The target is streptogramin A acetyltransferase from Gammaproteobacteria, or possibly one domain of it. Enzymes of this kind inactivate streptogramin A antibiotics by acetylating them.

Target sequence: MFVGPFVEIQKNVIVGARSKIQSHSFLCEYVTLGEECFIGHGVMFANDRFQSGAPDADPASWGHTHIGNRVSIGSGATILPVRICDGAVIGAGAVVTRDITRKGIYAGNPARLLRELP

The starting design is a 65-residue minibinder: SPSYYDELDVYIYKDKKDGDWVVRLIGEDTDIRFTLDTLNEALDIVKEFSEDNPSVTLYIYFIKQ

The site lies at the N-terminal end of the target sequence, where a short strand, V7 to I9, runs between loops spanning M1 to F6 and Q10 to A17. The binder's third strand pairs with this stretch, backbone to backbone, and its helix reaches target M1. All structures and changes in binding described here are predictions, not measurements. Every edit is to the binder, and each variant is built on the running best and compared with it.

Which direction does the affinity for the target move with P2N/V22I/D31L? Downward, by prediction, so the starting design stays. Binder positions 2 and 22 have no lasting target contact before or after. On the third strand, L31 keeps the aspartate's backbone hydrogen bond and contact with target F6. Binder R33 gains a salt bridge to target E8, but binder I32 and F34 lose touch with target P5 and M1, respectively. No single edit can be blamed.

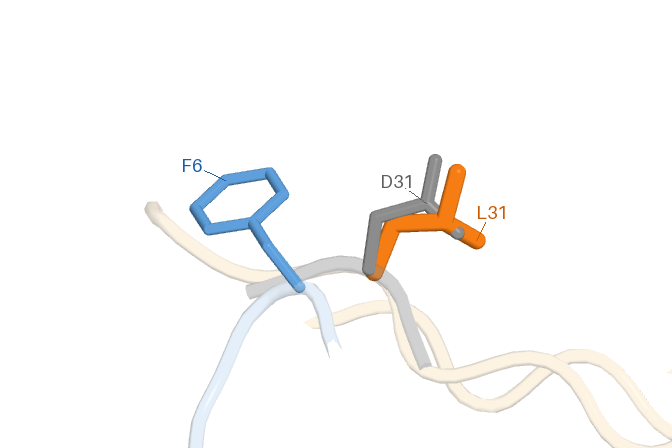
D31L beside target F6, with the old side chain in gray, the new one in orange and target residues in blue. Each close-up shows one of several predicted models, with close polar atoms joined by dashes; only those that persist from model to model count as bonds in the text.

What does T30S/D31T/F34L do to binding? It is predicted to impair binding severely, and the variant cannot be placed reliably on the target. All three edits fall on the pairing strand, where T30 met target P5, D31 met target F6, and F34 lay against target M1 and I9. Smaller side chains at 30 and 34 may leave too little nonpolar surface.

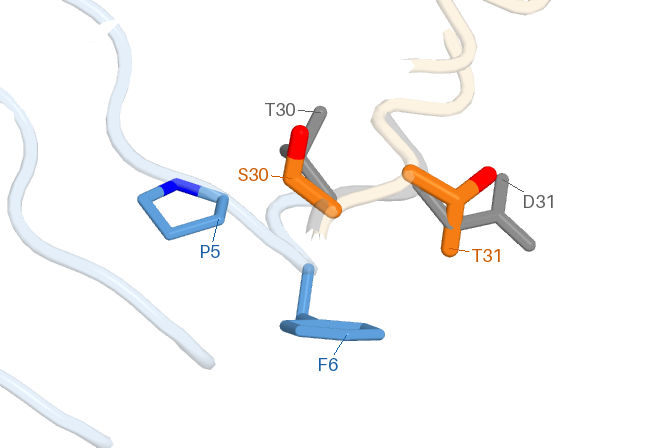
D31T and T30S with target P5 and F6.

Would swapping the running best for the D31L/D37N/L39K variant improve our hit? Yes, a predicted improvement, and all three edits carry forward. L31 again lies against target F6, a reasonable partner for leucine. In the loop after the strand, N37 gives up aspartate's salt bridge to target K11, but rests against that lysine and hydrogen-bonds to target N12. Helix position 39 stays clear of the target, and binder R33 again bridges to target E8. Since D31L also appeared in a losing variant, the accompanying edits evidently matter.

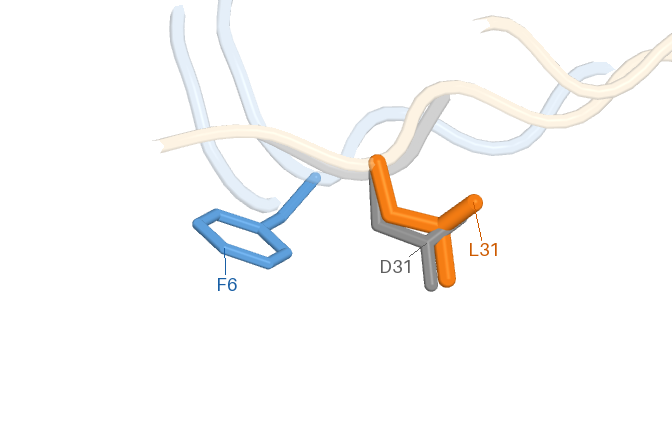
D31L next to target F6.

Does D29E/R33L/E48R weaken the interaction? No, the modelled interaction tightens, and this variant becomes the running best. Loop position 29 only grazes target P5 and F6 either way. L33 loses the salt bridge to target E8 but still lies against it, keeping the backbone bonds to target V7 and I9. On the helix, where E48 merely brushed target M1, R48 settles against it and hydrogen-bonds to the backbone of target V15 and G16. Arginine's reach and hydrogen-bond donors plausibly drive the gain, though the edit is not tested alone.

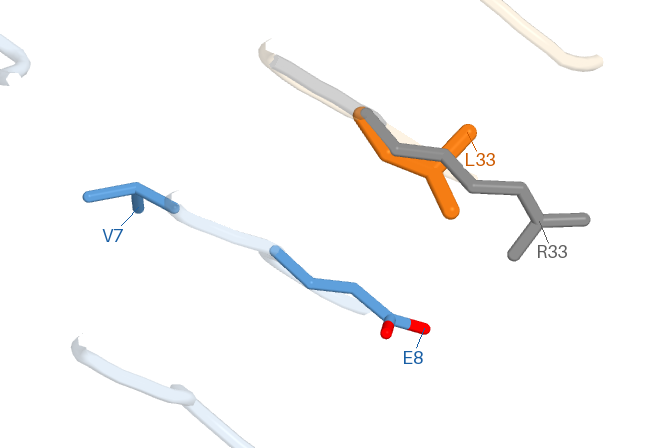
R33L with target V7 and E8.

How does T35H/I45V/D52I rate as a modification? Very harmful to predicted binding. H35 keeps its strand pairing and adds a hydrogen bond to target E8, but the helix loses much of its hold. The shorter V45 no longer reaches target M1, and I52 touches that residue without aspartate's hydrogen bond to its backbone. Binder R48 also lets go of target M1, V15 and G16. These losses seem to outweigh the gain on the strand.

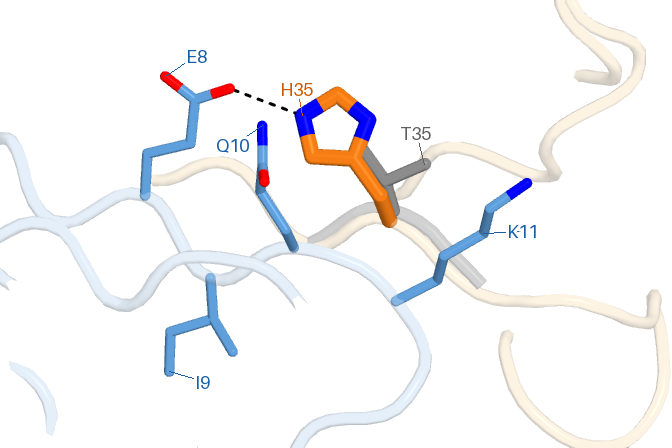
T35H with target E8, I9, Q10 and K11.

Which way does affinity move with Y4S/D20E/I32L? Sharply downward in the prediction. Binder position 4 has no stable contact in either form. On the second strand, E20 keeps the salt bridge to target K11 but no longer nestles against it. L32 retains target V3 while trading G4 for P5. These modest shifts do not clearly explain so large a drop.

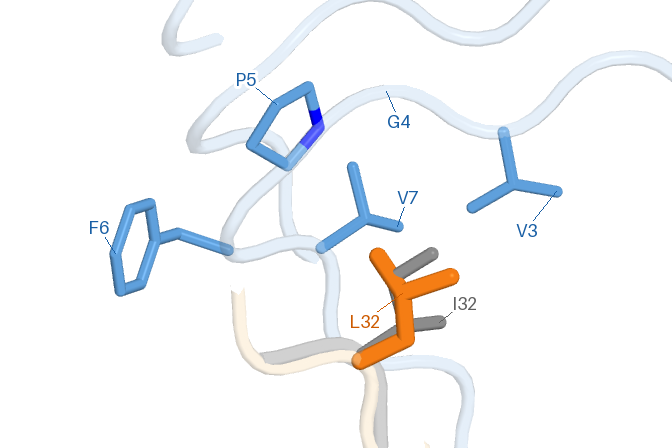
I32L with target residues V3 through V7.

What does D20E/E29I/F49Y do to binding? It greatly impairs computed binding. This time E20 keeps both the salt bridge and the close fit with target K11. I29 only skims target F6, and Y49 on the helix skims target V3 as phenylalanine did. Elsewhere, binder Y5 loses its hydrogen bond to target G4, and binder T35 leaves target Q10. The cause is unclear, although both variants containing D20E fare badly.

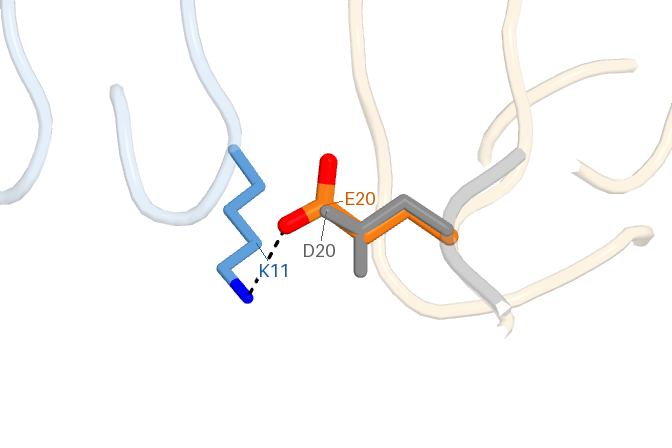
D20E beside target K11.

Would swapping in the T30W/T35W/N37D variant improve our hit? No, a major predicted setback. W30 adds target F6 to its contact with P5, and W35 adds a hydrogen bond to target E8. D37 regains the salt bridge to target K11 but loses the bond to N12. Meanwhile, binder Y5 loses its bond to target G4 and contact with P5, and binder L31 no longer rests against target F6. The bulky tryptophans may be displacing their neighbors.

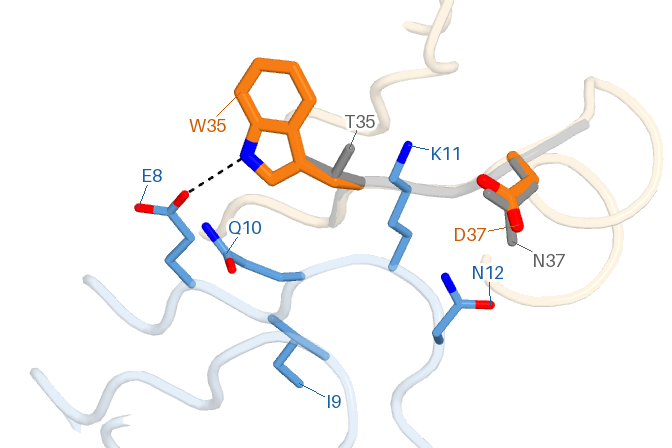
T35W and N37D with target residues E8 through N12.

Does S3E/L33R/R48E weaken the interaction? Yes, it is expected to weaken it. Binder position 3 remains away from the target, while the other edits restore starting residues. R33 recovers its salt bridge to target E8, but E48 hardly reaches target M1 and loses the backbone bonds to V15 and G16. This suggests that arginine is worth more at 48 than at 33.

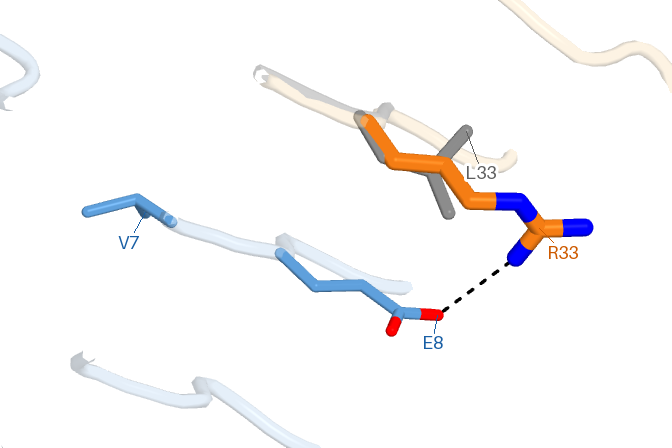
L33R with target V7 and E8.

How does Y4L/L36D/N37H rate? Very harmful, by prediction, with no dependable bound arrangement emerging. Binder Y4 had no lasting contact, L36 at the end of the pairing strand only brushed target K11, and N37 engaged target K11 and N12. Histidine may not reproduce the asparagine's fit, or a charge at 36 may unsettle the binder's fold, but there are no reliable new contacts to judge by.

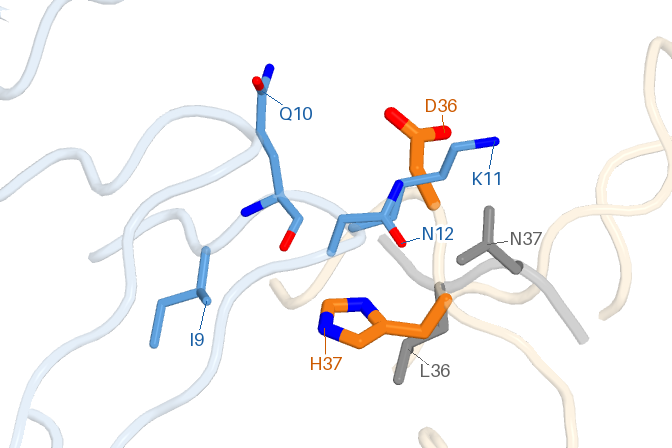
N37H and L36D with target residues I9 through N12.

Which direction does affinity move with D20Y/T30N/D52M? Steeply downward, as modelled, and the binder docks differently. Y20 cannot form aspartate's salt bridge and leaves target K11, while N30 leaves target P5. M52, unable to replace the hydrogen bond to target M1, ends up against target R70. Losing several separate anchors at once probably explains the move.

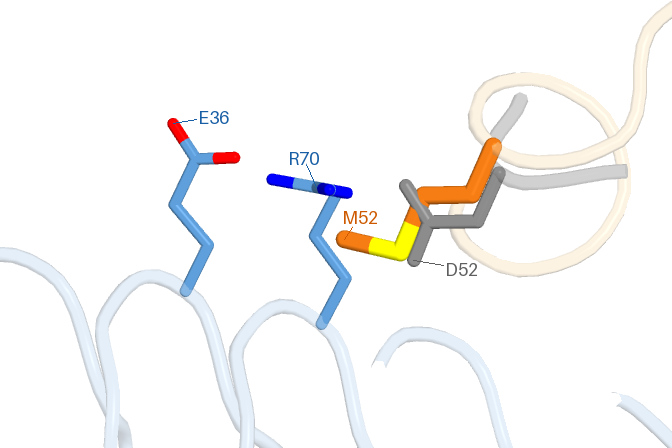
D52M with target E36 and R70, the earlier binder overlaid on the variant's pose.

What does F49V/D52F/N53E do to binding? It is predicted to impair binding badly. V49 and E53 make only glancing contacts, like the residues they replace. F52 spreads across target M1, F2 and K20 but forfeits the hydrogen bond to the M1 backbone, and binder I45 loses M1 too. Extra nonpolar contact apparently does not make up for these losses.

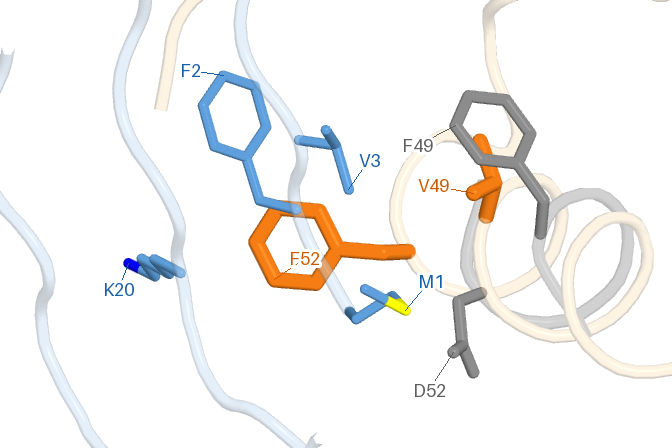
D52F and F49V with target M1, F2, V3 and K20.

Would the L33I/T35I/R48M variant improve our hit? No, the prediction is a large setback. Both isoleucines preserve the strand pairing, with I33 against target E8 and I35 against target Q10. M48, however, has no side-chain donor for the backbone of target V15 and G16, and scarcely meets M1. Binder I45 also slips off target M1, and binder Y5 loses its bond to target G4. The loosened helix is a likely cause.

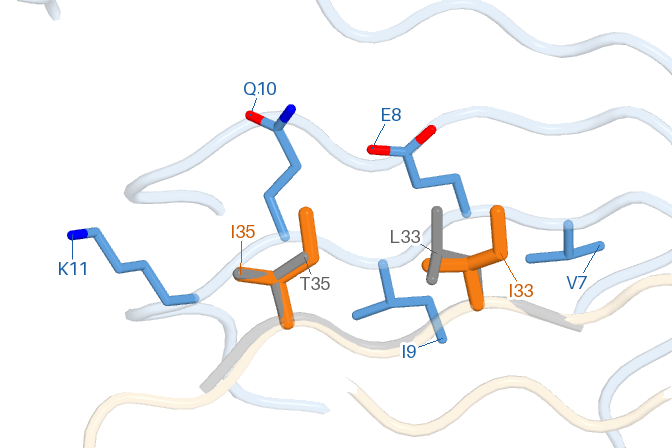
T35I and L33I with target residues V7 through K11.

Does L36I/I45V/R48K weaken the interaction? Yes, the modelled interaction is much weaker. I36 grazes target K11 just as leucine did. V45 again falls short of target M1, and K48 holds none of arginine's contacts with target M1, V15 or G16. Positive charge alone seems insufficient at 48, perhaps because lysine lacks arginine's broad hydrogen-bonding head, though the shortened residue at 45 may share the blame.

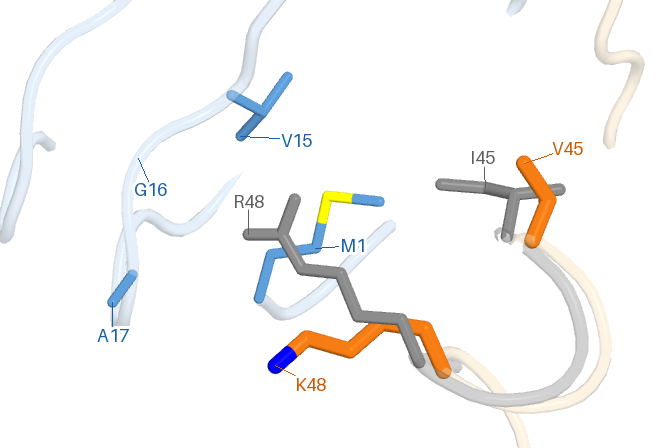
R48K and I45V with target M1, V15, G16 and A17.

How does Y4V/L31N/I45E rate? Very harmful, according to the prediction. Binder position 4 still has no firm contact, and N31 keeps both the backbone bond and the contact with target F6. E45 only brushes target M1, where isoleucine fitted closely. A charged group is a poor partner for methionine's nonpolar side chain, which may account for some of the loss.

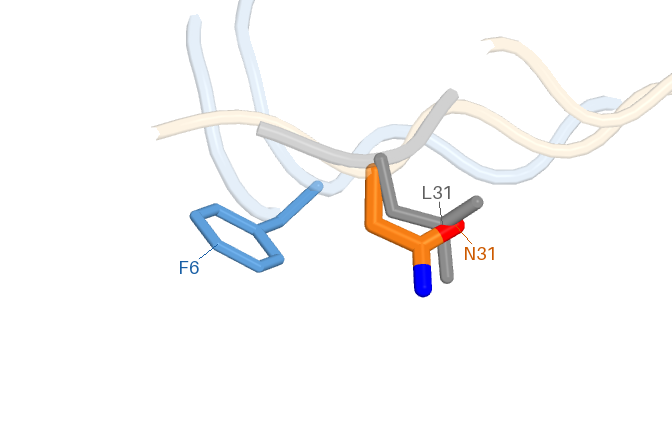
L31N beside target F6.

Which way does affinity move with E29M/L33A/F34K? Far downward in the prediction, and the variant finds no trustworthy position on the target. Binder E29 was peripheral, but L33 lay against target E8, and F34 against target M1 and I9. Alanine removes most of one side chain, and lysine brings charge to a nonpolar patch. Both variants that replace F34 end this way, suggesting it is an anchor, although each has other edits.

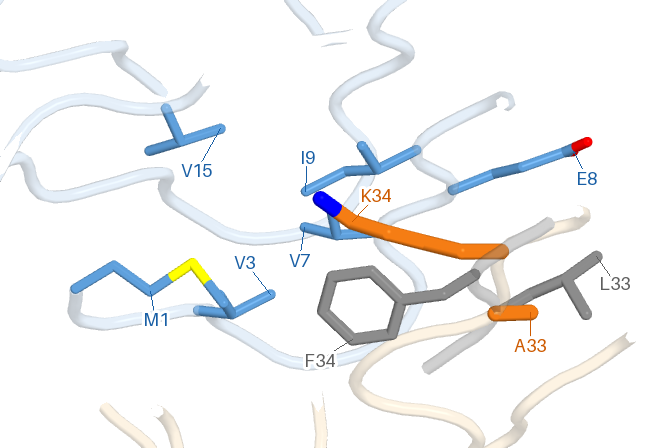
L33A and F34K with target M1, V3, V7, E8, I9 and V15, the variant overlaid on the earlier design's pose.

What does L33F/L36I/N37D do to binding? It strongly impairs predicted binding. F33 retains the backbone pairing and the contact with target E8, and I36 remains marginal. D37 forms a salt bridge to target K11 but loses asparagine's close fit there and its hydrogen bond to target N12. Binder I45 also leaves target M1. As before, restoring this salt bridge accompanies a poorer result.

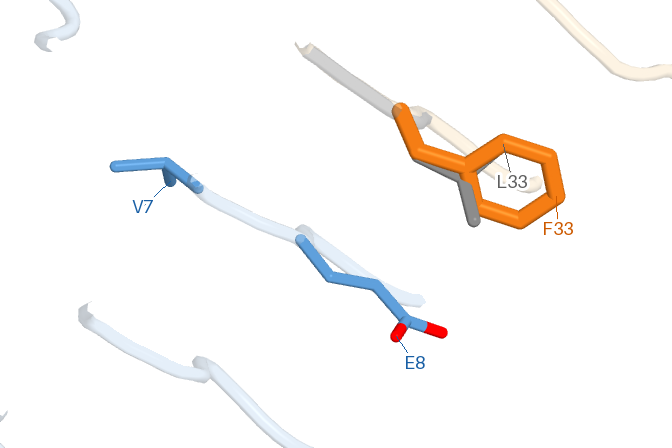
L33F with target V7 and E8.

The best design overall is the D29E/R33L/E48R variant, which also carries D31L/D37N/L39K. It is predicted to bind far better than the starting design, and its interface is modelled with confidence.

Final sequence: SPSYYDELDVYIYKDKKDGDWVVRLIGEETLILFTLNTKNEALDIVKRFSEDNPSVTLYIYFIKQ

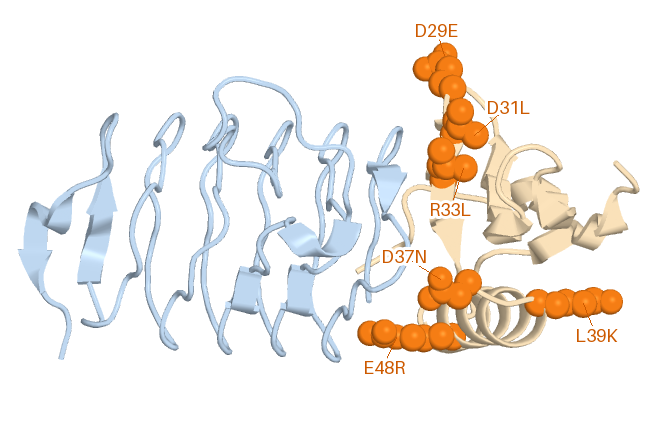
The whole final complex, with the target in pale blue, the binder in pale orange and side chains that differ from the start as orange spheres.

The predictions favor a binder whose strand pairs with the backbone of target F6, V7, I9 and K11 through positions 31, 33 and 35. Along that strand, they favor compact threonines at 30 and 35, leucines at 31 and 33, and nonpolar I32 and F34 to cover target V3, G4, M1 and I9. Binder Y5 adds hydrogen bonds to the backbone of target V3 and G4. At the strand's far end, the preferred arrangement is aspartate at 20 for target K11 and neutral asparagine at 37 for target K11 and N12.

On the helix, the predictions favor surrounding target M1 with isoleucine at 45, aspartate at 52 to bond with its backbone, and arginine at 48, which also reaches the backbone of target V15 and G16. They disfavor replacing F34 or R48, shortening or charging position 45, making 52 nonpolar, and putting bulky rings at 30 or 35. Salt bridges from 33 or 37 do not appear worth the loss of these other contacts. Because the edits always come in groups, each single-position preference remains an inference.